Designing a minibinder against Cro protein

This site on the Cro protein of Pseudomonadaceae posed a problem of mixed chemistry. Leucine, valine and alanine side chains lay among charged and polar groups, so a binder had to cover nonpolar surface without leaving polar atoms cut off from both water and a partner.

Target sequence: MKEIPLSDLVAEKGLAVVADALGCSAVAIHKAVNLNRKIAITIQEDGSYTAEERRPFPSQPKRQHHIKAA

Starting minibinder, 79 residues: DLNMSVDEVLALQQSIAEEMGSPIARGIVEAGRWKARRRAGEDDAEVARDLAEEFLEFLREERPKYPDALREFERRLAQ

Structure prediction before any mutation:
């Protein structure tokens, strides 16, 4: 079982190949890479791709609703 | 709603991607060609609309960097 960051896999195989293998939108993959989402792809022995995303704990991202100090 | 075939949409997308000089845009167009191939048995107008909508989503995301691309794509779709 081999694990590769999504961004590395896209750089190595190209967006079209990865989108086809994951069965999802190429635009969605581009957005995920552009937002630096921590997605790792596992390439199974049968050649299929599975994906896992690591998210911070607590589940709310650091992109805060910045309210003016007052 | 579109007056364009799948092949015409893909050709337009390719032209826009080349004008942008964006490797990501070229990758999205290539992904669209794969999708069109997989959906070759479906209604051409439906597939064309889906491809156009996906590319619009991408161009909206990239609008700050490539504002003219979205405008040109929308203009050509309306023809």
């Amino acid at each position: 079982m081999k694990e590769i960051p999504l961004s590395d896999l896209v750089a190595e195989k190209g967006l079209a190949v990865v989108a086809d293998a994951l069965g999802c939108s190429a635009v969605a993959i581009h957005k995920a890479v552009n937002l630096n989402r921590k997605i790792a792809i596992t390439i199974q022995e049968d050649g299929s791709y599975t994906a896992e995303e690591r998210r911070p704990f607590p589940s709310q991202p650091k992109r805060q609703h910045h309210i003016k100090a007052a | 709603d579109l007056n364009m075939s799948v092949d015409e949409v893909l050709a337009l997308q390719q032209s826009i991607a080349e004008e942008m000089g964006s490797p990501i845009a070229r990758g999205i167009v290539e992904a669209g060609r794969w999708k069109a191939r997989r959906r070759a048995g479906e209604d051409d107008a439906e597939v064309a609309r889906d491809l156009a909508e996906e590319f619009l989503e991408f161009l909206r995301e990239e609008r700050p960097k490539y504002p003219d691309a979205l405008r040109e794509f929308e203009r050509r779709l309306a023809q």

At the outset, the binder's helix 2 rested against target L15, A16, V17, D20, V27 and H30, while its helix 3 met target V27, H30 and K31. Nothing was measured in an experiment: all structures and binding effects were computed predictions. At each step, a script made swaps in the incumbent, the best design so far, and only a better-ranking variant replaced it. Residues belong to the binder unless marked as the target's.

Step 1. F to V at position 58 ranked worse. In helix 3, F58 had lain against target V27 and H30, and the variant could not be placed reliably. Valine probably lacked the ring's reach.

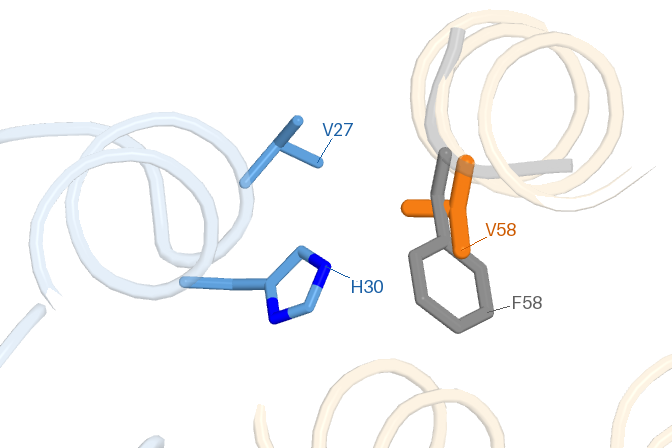
F to V at position 58 beside target V27 and H30, with the old side chain gray, the new one orange and target residues blue. Throughout, dashed lines are the polar contacts of just the one model drawn; the text goes by what most predictions agree on, which may be fewer bonds.

Step 2. A to G at position 31 was computed to be unfavorable. The methyl group of A31, in helix 2, had touched target A16. Without it, this version of the binder had no dependable pose.

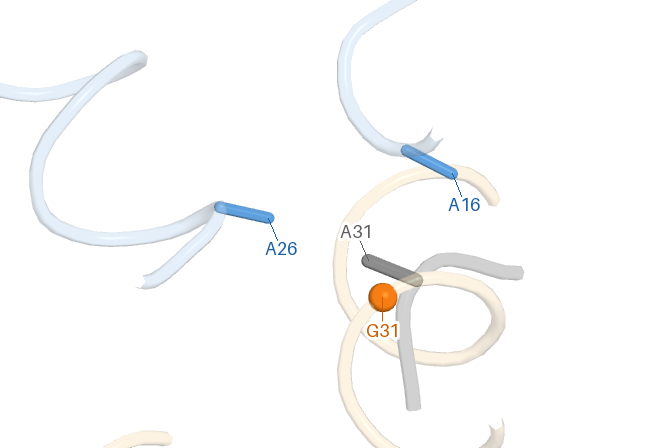
A to G at position 31, near target A16 and A26.

Step 3. W to R at position 34, with K to Q at position 35, gave a predicted gain and a new incumbent. In helix 2, W34 had leaned on target V17 and D20; R34 met target A16 and formed a salt bridge with target D20. Position 35 made no lasting contact either way, so charge pairing was the likelier cause, though neither swap was tested alone.

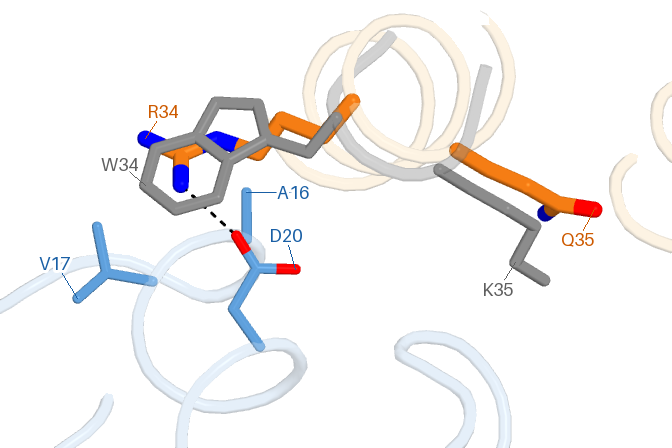
W to R at position 34 and K to Q at position 35, with target A16, V17 and D20.

Step 4. E to W at position 54, with E to Q at position 62, ranked far worse. In helix 3, E54 had grazed target V27 and E62 had hydrogen-bonded to target H30. No convincing complex emerged, perhaps because tryptophan crowded the interface.

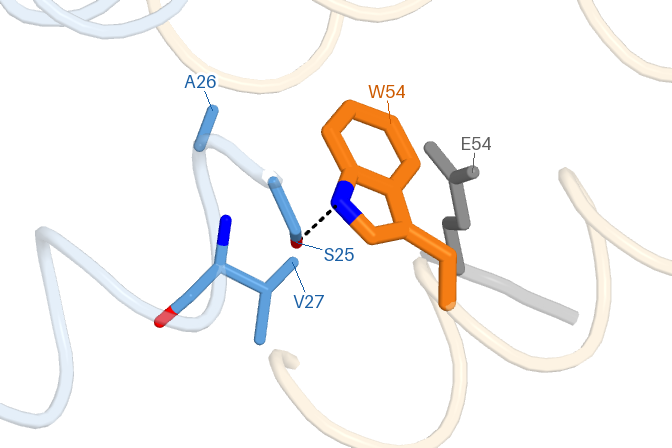
E to W at position 54, with target S25, A26 and V27.

Step 5. I to L at position 28 and E to Q at position 30 brought a large predicted loss. From helix 2, I28 had covered target L15, A26 and V27, and E30 had touched target A16. Both swaps were chemically mild, yet together they left the pose uncertain.

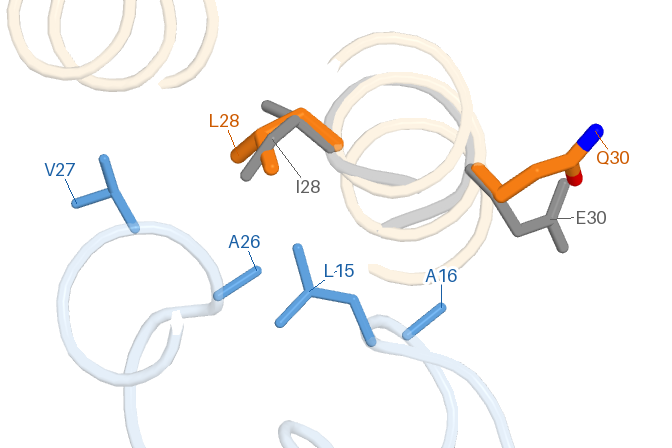
I to L at position 28 and E to Q at position 30, with target L15, A16, A26 and V27.

Step 6. G to K at position 21 ranked about the same and was not kept. Neither residue in this loop held a contact with the target.

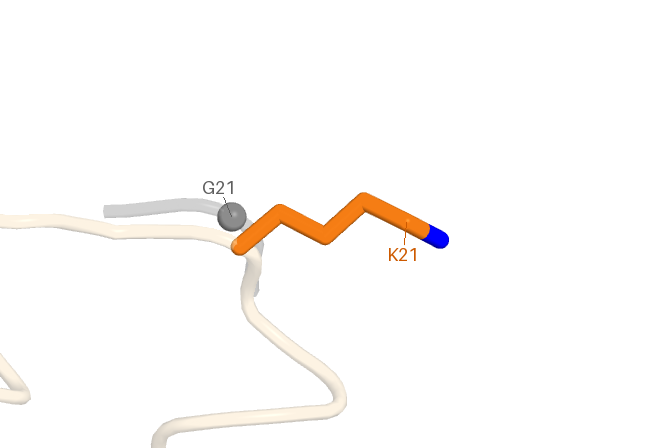
G to K at position 21, with no target residue close enough to draw.

Step 7. I to R at position 24, with G to F at position 27, was computed to be strongly unfavorable. In helix 2, I24 had rested on target H30, while G27 had just brushed target L15 and A16. Either larger side chain might have obstructed docking, but there was no reliable pose to inspect.

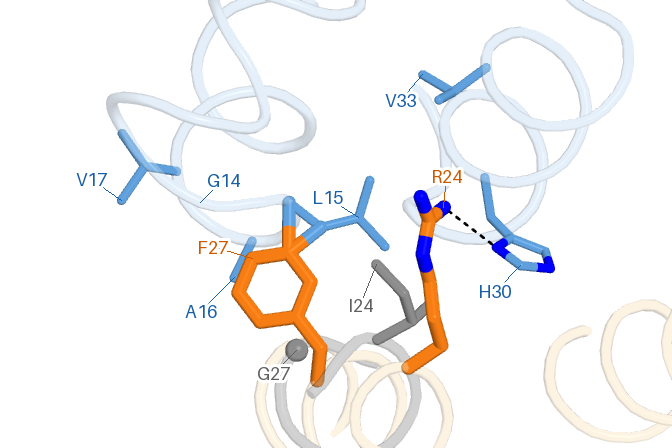
I to R at position 24 and G to F at position 27, with target L15, A16 and H30.

Step 8. R to P at position 34 and E to P at position 54 ranked far worse. R34 had paired with target D20, and E54 had skimmed target V27. The variant had no credible placement; proline, which cannot donate a backbone hydrogen bond, may have distorted the helices.

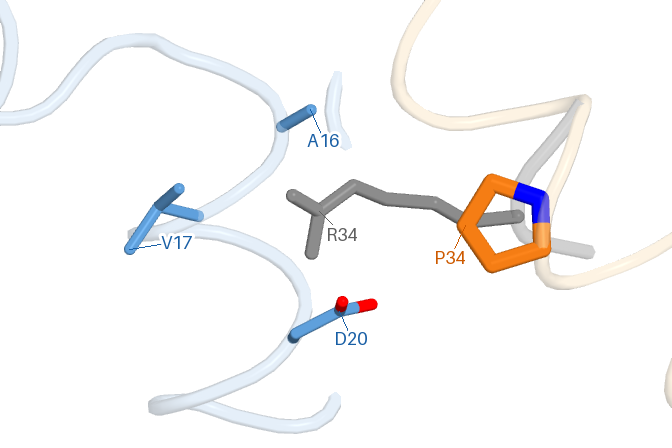
R to P at position 34, laid onto the earlier design's pose, with target A16, V17 and D20.

Step 9. F to M at position 58, with E to Y at position 62, produced a large predicted loss. The ring against target V27 and H30 was gone, as was the carboxylate bonded to that histidine, and the pose became doubtful. Alongside step 1, this suggested a preference for phenylalanine, although the tyrosine may have contributed.

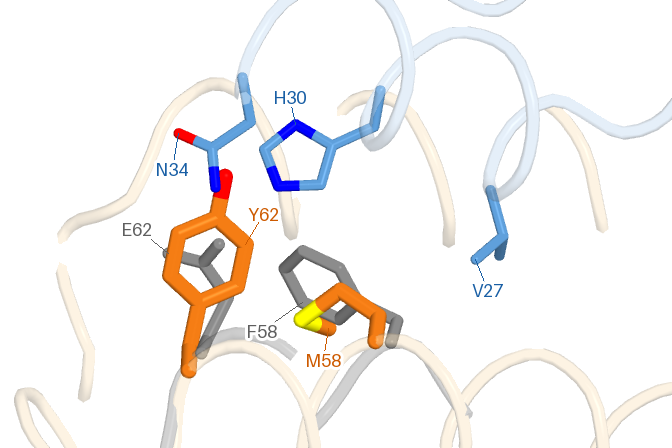
F to M at position 58 and E to Y at position 62, laid onto the earlier design's pose, with target V27, H30 and N34.

Step 10. G to M at position 27 ranked worse. Methionine settled against target L15, which glycine had hardly reached. The added contact did not explain the result.

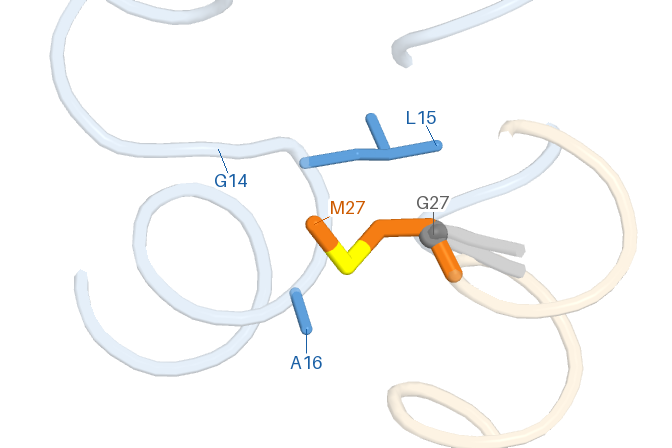
G to M at position 27, with target G14, L15 and A16.

Step 11. A to G at position 31 was computed to be favorable this time and was carried forward. G31 only grazed target A16 and A26, but R34 gained packing with target D20, R38 with target G23, and E54 with target V27. Meanwhile E57 lost packing with target V27 and K31, as did E61 with target K31. Removing the methyl group may have let the binder reseat itself. Only R34 and Q35 distinguished this variant from that of step 2, so the swap's value depended on its neighbors.

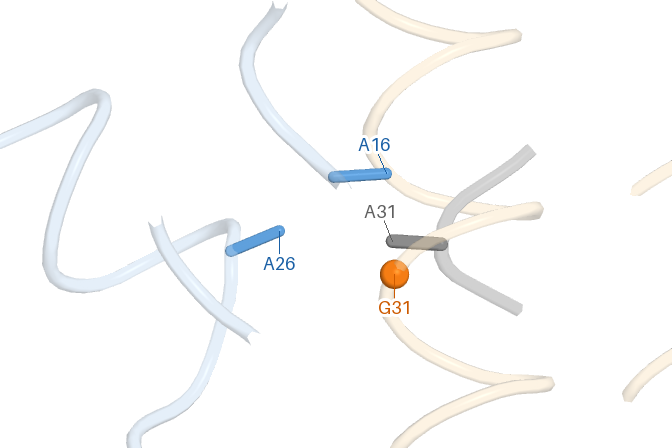
A to G at position 31, beside target A16 and A26.

Step 12. G to D at position 27, with R to Q at position 38, ranked far worse. D27 touched target L15. In helix 2, Q38 offered target D20 a hydrogen bond in place of a salt bridge and no longer met target G23. The missing positive charge was a plausible cause, but was not isolated.

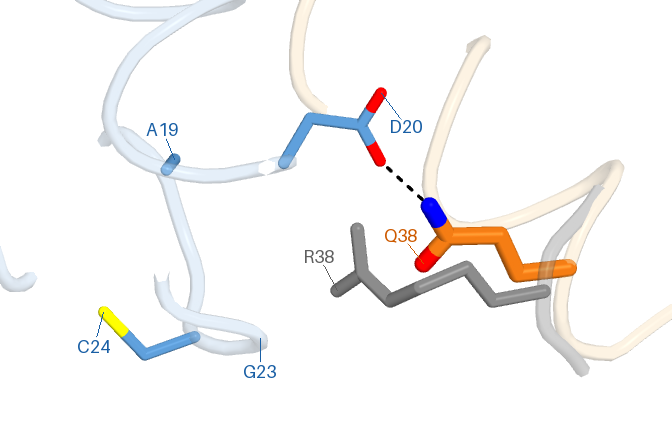
R to Q at position 38, with target A19, D20, G23 and C24.

Step 13. G to E at position 27 and P to R at position 64 ranked better, and both entered the incumbent. E27 lay against target L15 and hydrogen-bonded to the backbone of target L15 and A16; position 64 had no steady contact before or after. Backbone NH groups at the start of a helix often lack partners, and glutamate may have supplied the acceptor that methionine lacked and the reach that aspartate lacked. Removing proline from helix 3 could also have helped.

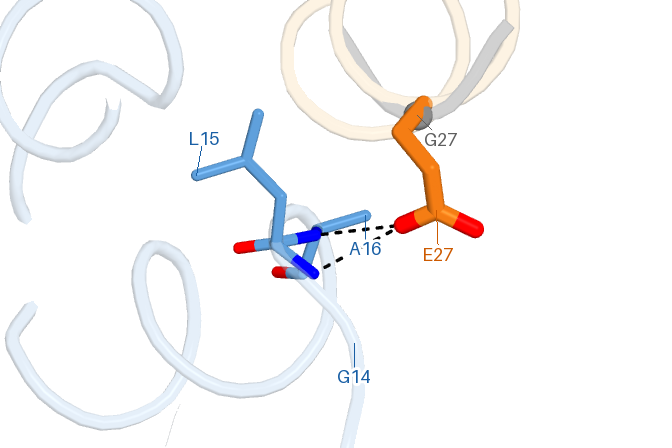
G to E at position 27, with target G14, L15 and A16.

Step 14. R to H at position 34, with E to A at position 54, gave a predicted loss. Both positions kept their packing, but the salt bridge from R34 to target D20 disappeared, along with a hydrogen bond that E54 by then made to target S25. Packing alone was apparently a poor substitute.

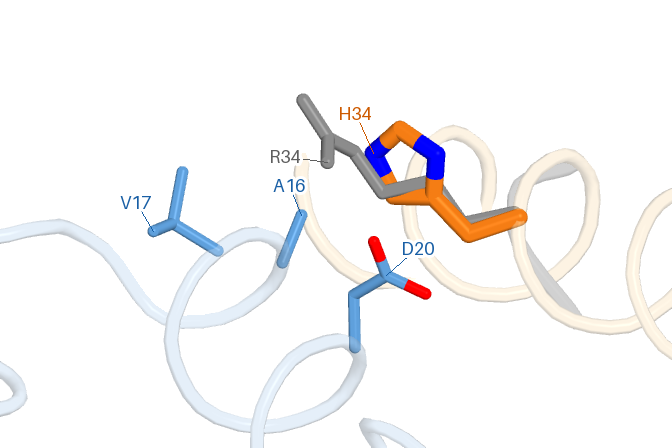
R to H at position 34, with target A16, V17 and D20.

Step 15. I to V at position 24 and R to G at position 38 were computed to be strongly unfavorable. V24 still reached target H30. R38 had paired with target D20, touched target G23 and hydrogen-bonded to the backbone of target C24. Glycine did none of this, making it the likelier culprit.

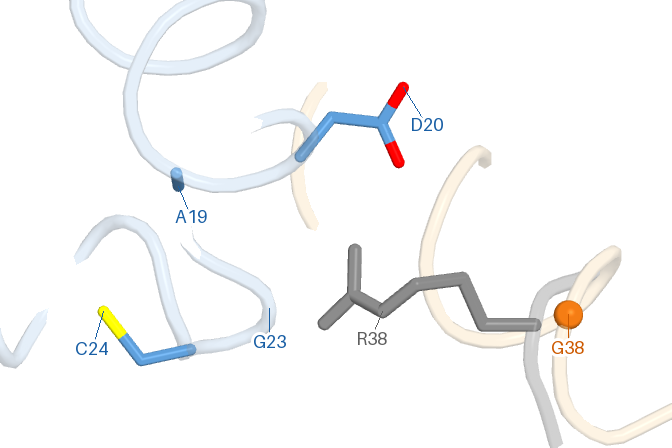
R to G at position 38, with target A19, D20, G23 and C24.

Step 16. R to Y at position 34, with R to K at position 38, ranked far worse. Both arginines had formed salt bridges with target D20, and no trustworthy pose survived their joint replacement.

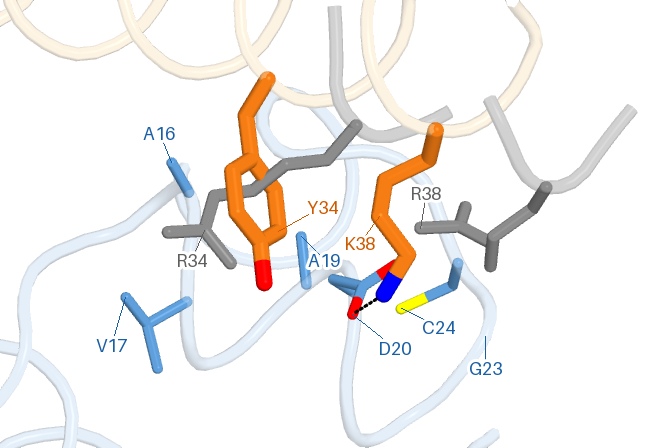
R to Y at position 34 and R to K at position 38, with target A16, D20, G23 and C24.

Step 17. R to K at position 38 and E to S at position 54 brought a large predicted loss. K38 kept the salt bridge to target D20 and bonded to its backbone, but missed target G23 and C24. S54 scarcely reached target S25 and V27. Arginine's broad guanidinium group, glutamate's length, or both may have mattered.

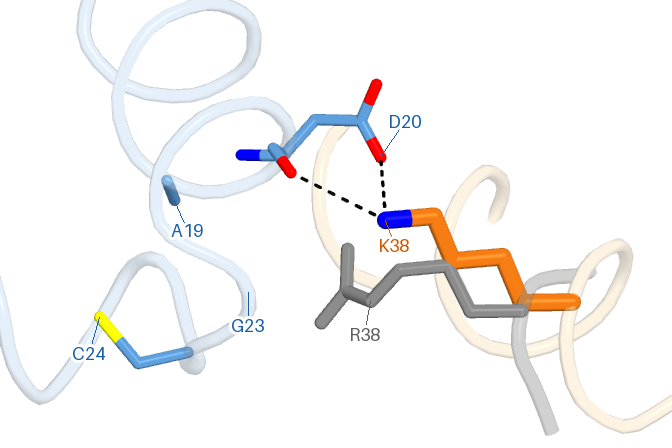
R to K at position 38, with target A19, D20, G23 and C24.

Step 18. N to H at position 3 left the ranking essentially unchanged, and the incumbent stood. This loop position had no stable target contact in either form.

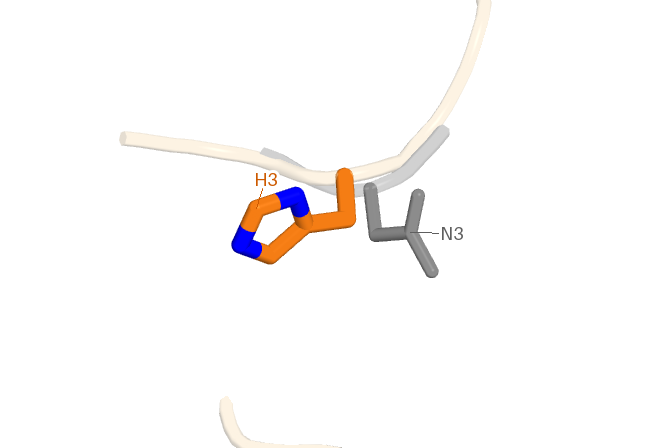
N to H at position 3, with no target residue near enough to show.

Step 19. E to N at position 54, with E to Y at position 61, ranked worse. In helix 3, E61 had only brushed target K31, whereas Y61 spread over target H30, K31 and N34 and hydrogen-bonded to the last. N54, however, lost the bond to target S25 and most contact with target V27, and R38 left target G23. These losses may have outweighed the tyrosine's additions.

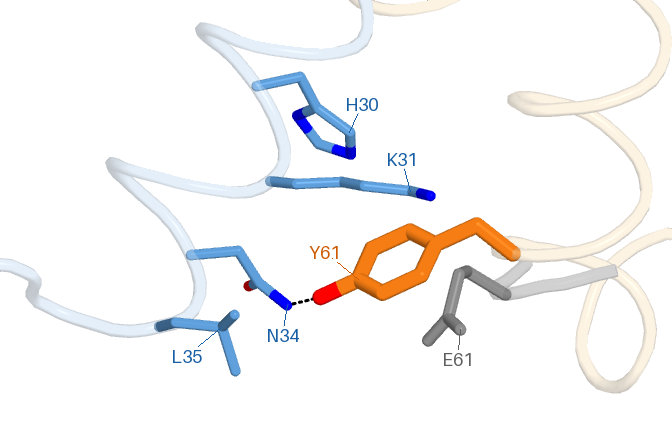
E to Y at position 61, with target H30, K31, N34 and L35.

The best design was the incumbent from step 13, carrying E27, G31, R34, Q35 and R64. It ranked far better than the start, and its interface was predicted with confidence.

Final sequence: DLNMSVDEVLALQQSIAEEMGSPIAREIVEGGRRQARRRAGEDDAEVARDLAEEFLEFLREERRKYPDALREFERRLAQ

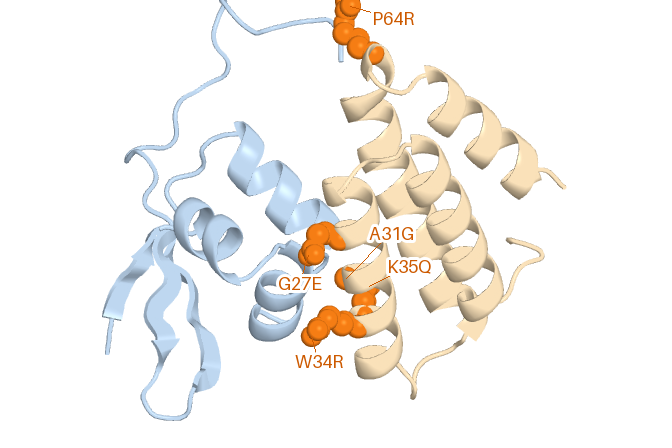
The final complex, with the target pale blue, the binder pale orange and side chains that differ from the start as orange spheres.

The predictions favored a nonpolar center with well-placed polar partners around it. I28 covered target L15 and V27, the aromatic F58 covered target V27 and H30, and I24 also met target H30. Arginines at positions 34 and 38 paired with target D20. Glutamate at position 27 engaged the backbone of target L15 and A16, and glutamate at position 54 reached target S25. E30 against target A16, and E57 paired with target K31, completed the interface. Glycine at position 31 was favored only once R34 and Q35 were present.

The predictions disfavored replacing either interface arginine, shortening E54, removing the F58 ring, placing large nonpolar residues at position 27, and putting proline into the contact helices. Much of that evidence came from paired swaps, which left individual contributions uncertain. The loop swaps away from the interface made little predicted difference, and added contact did not by itself ensure a better rank.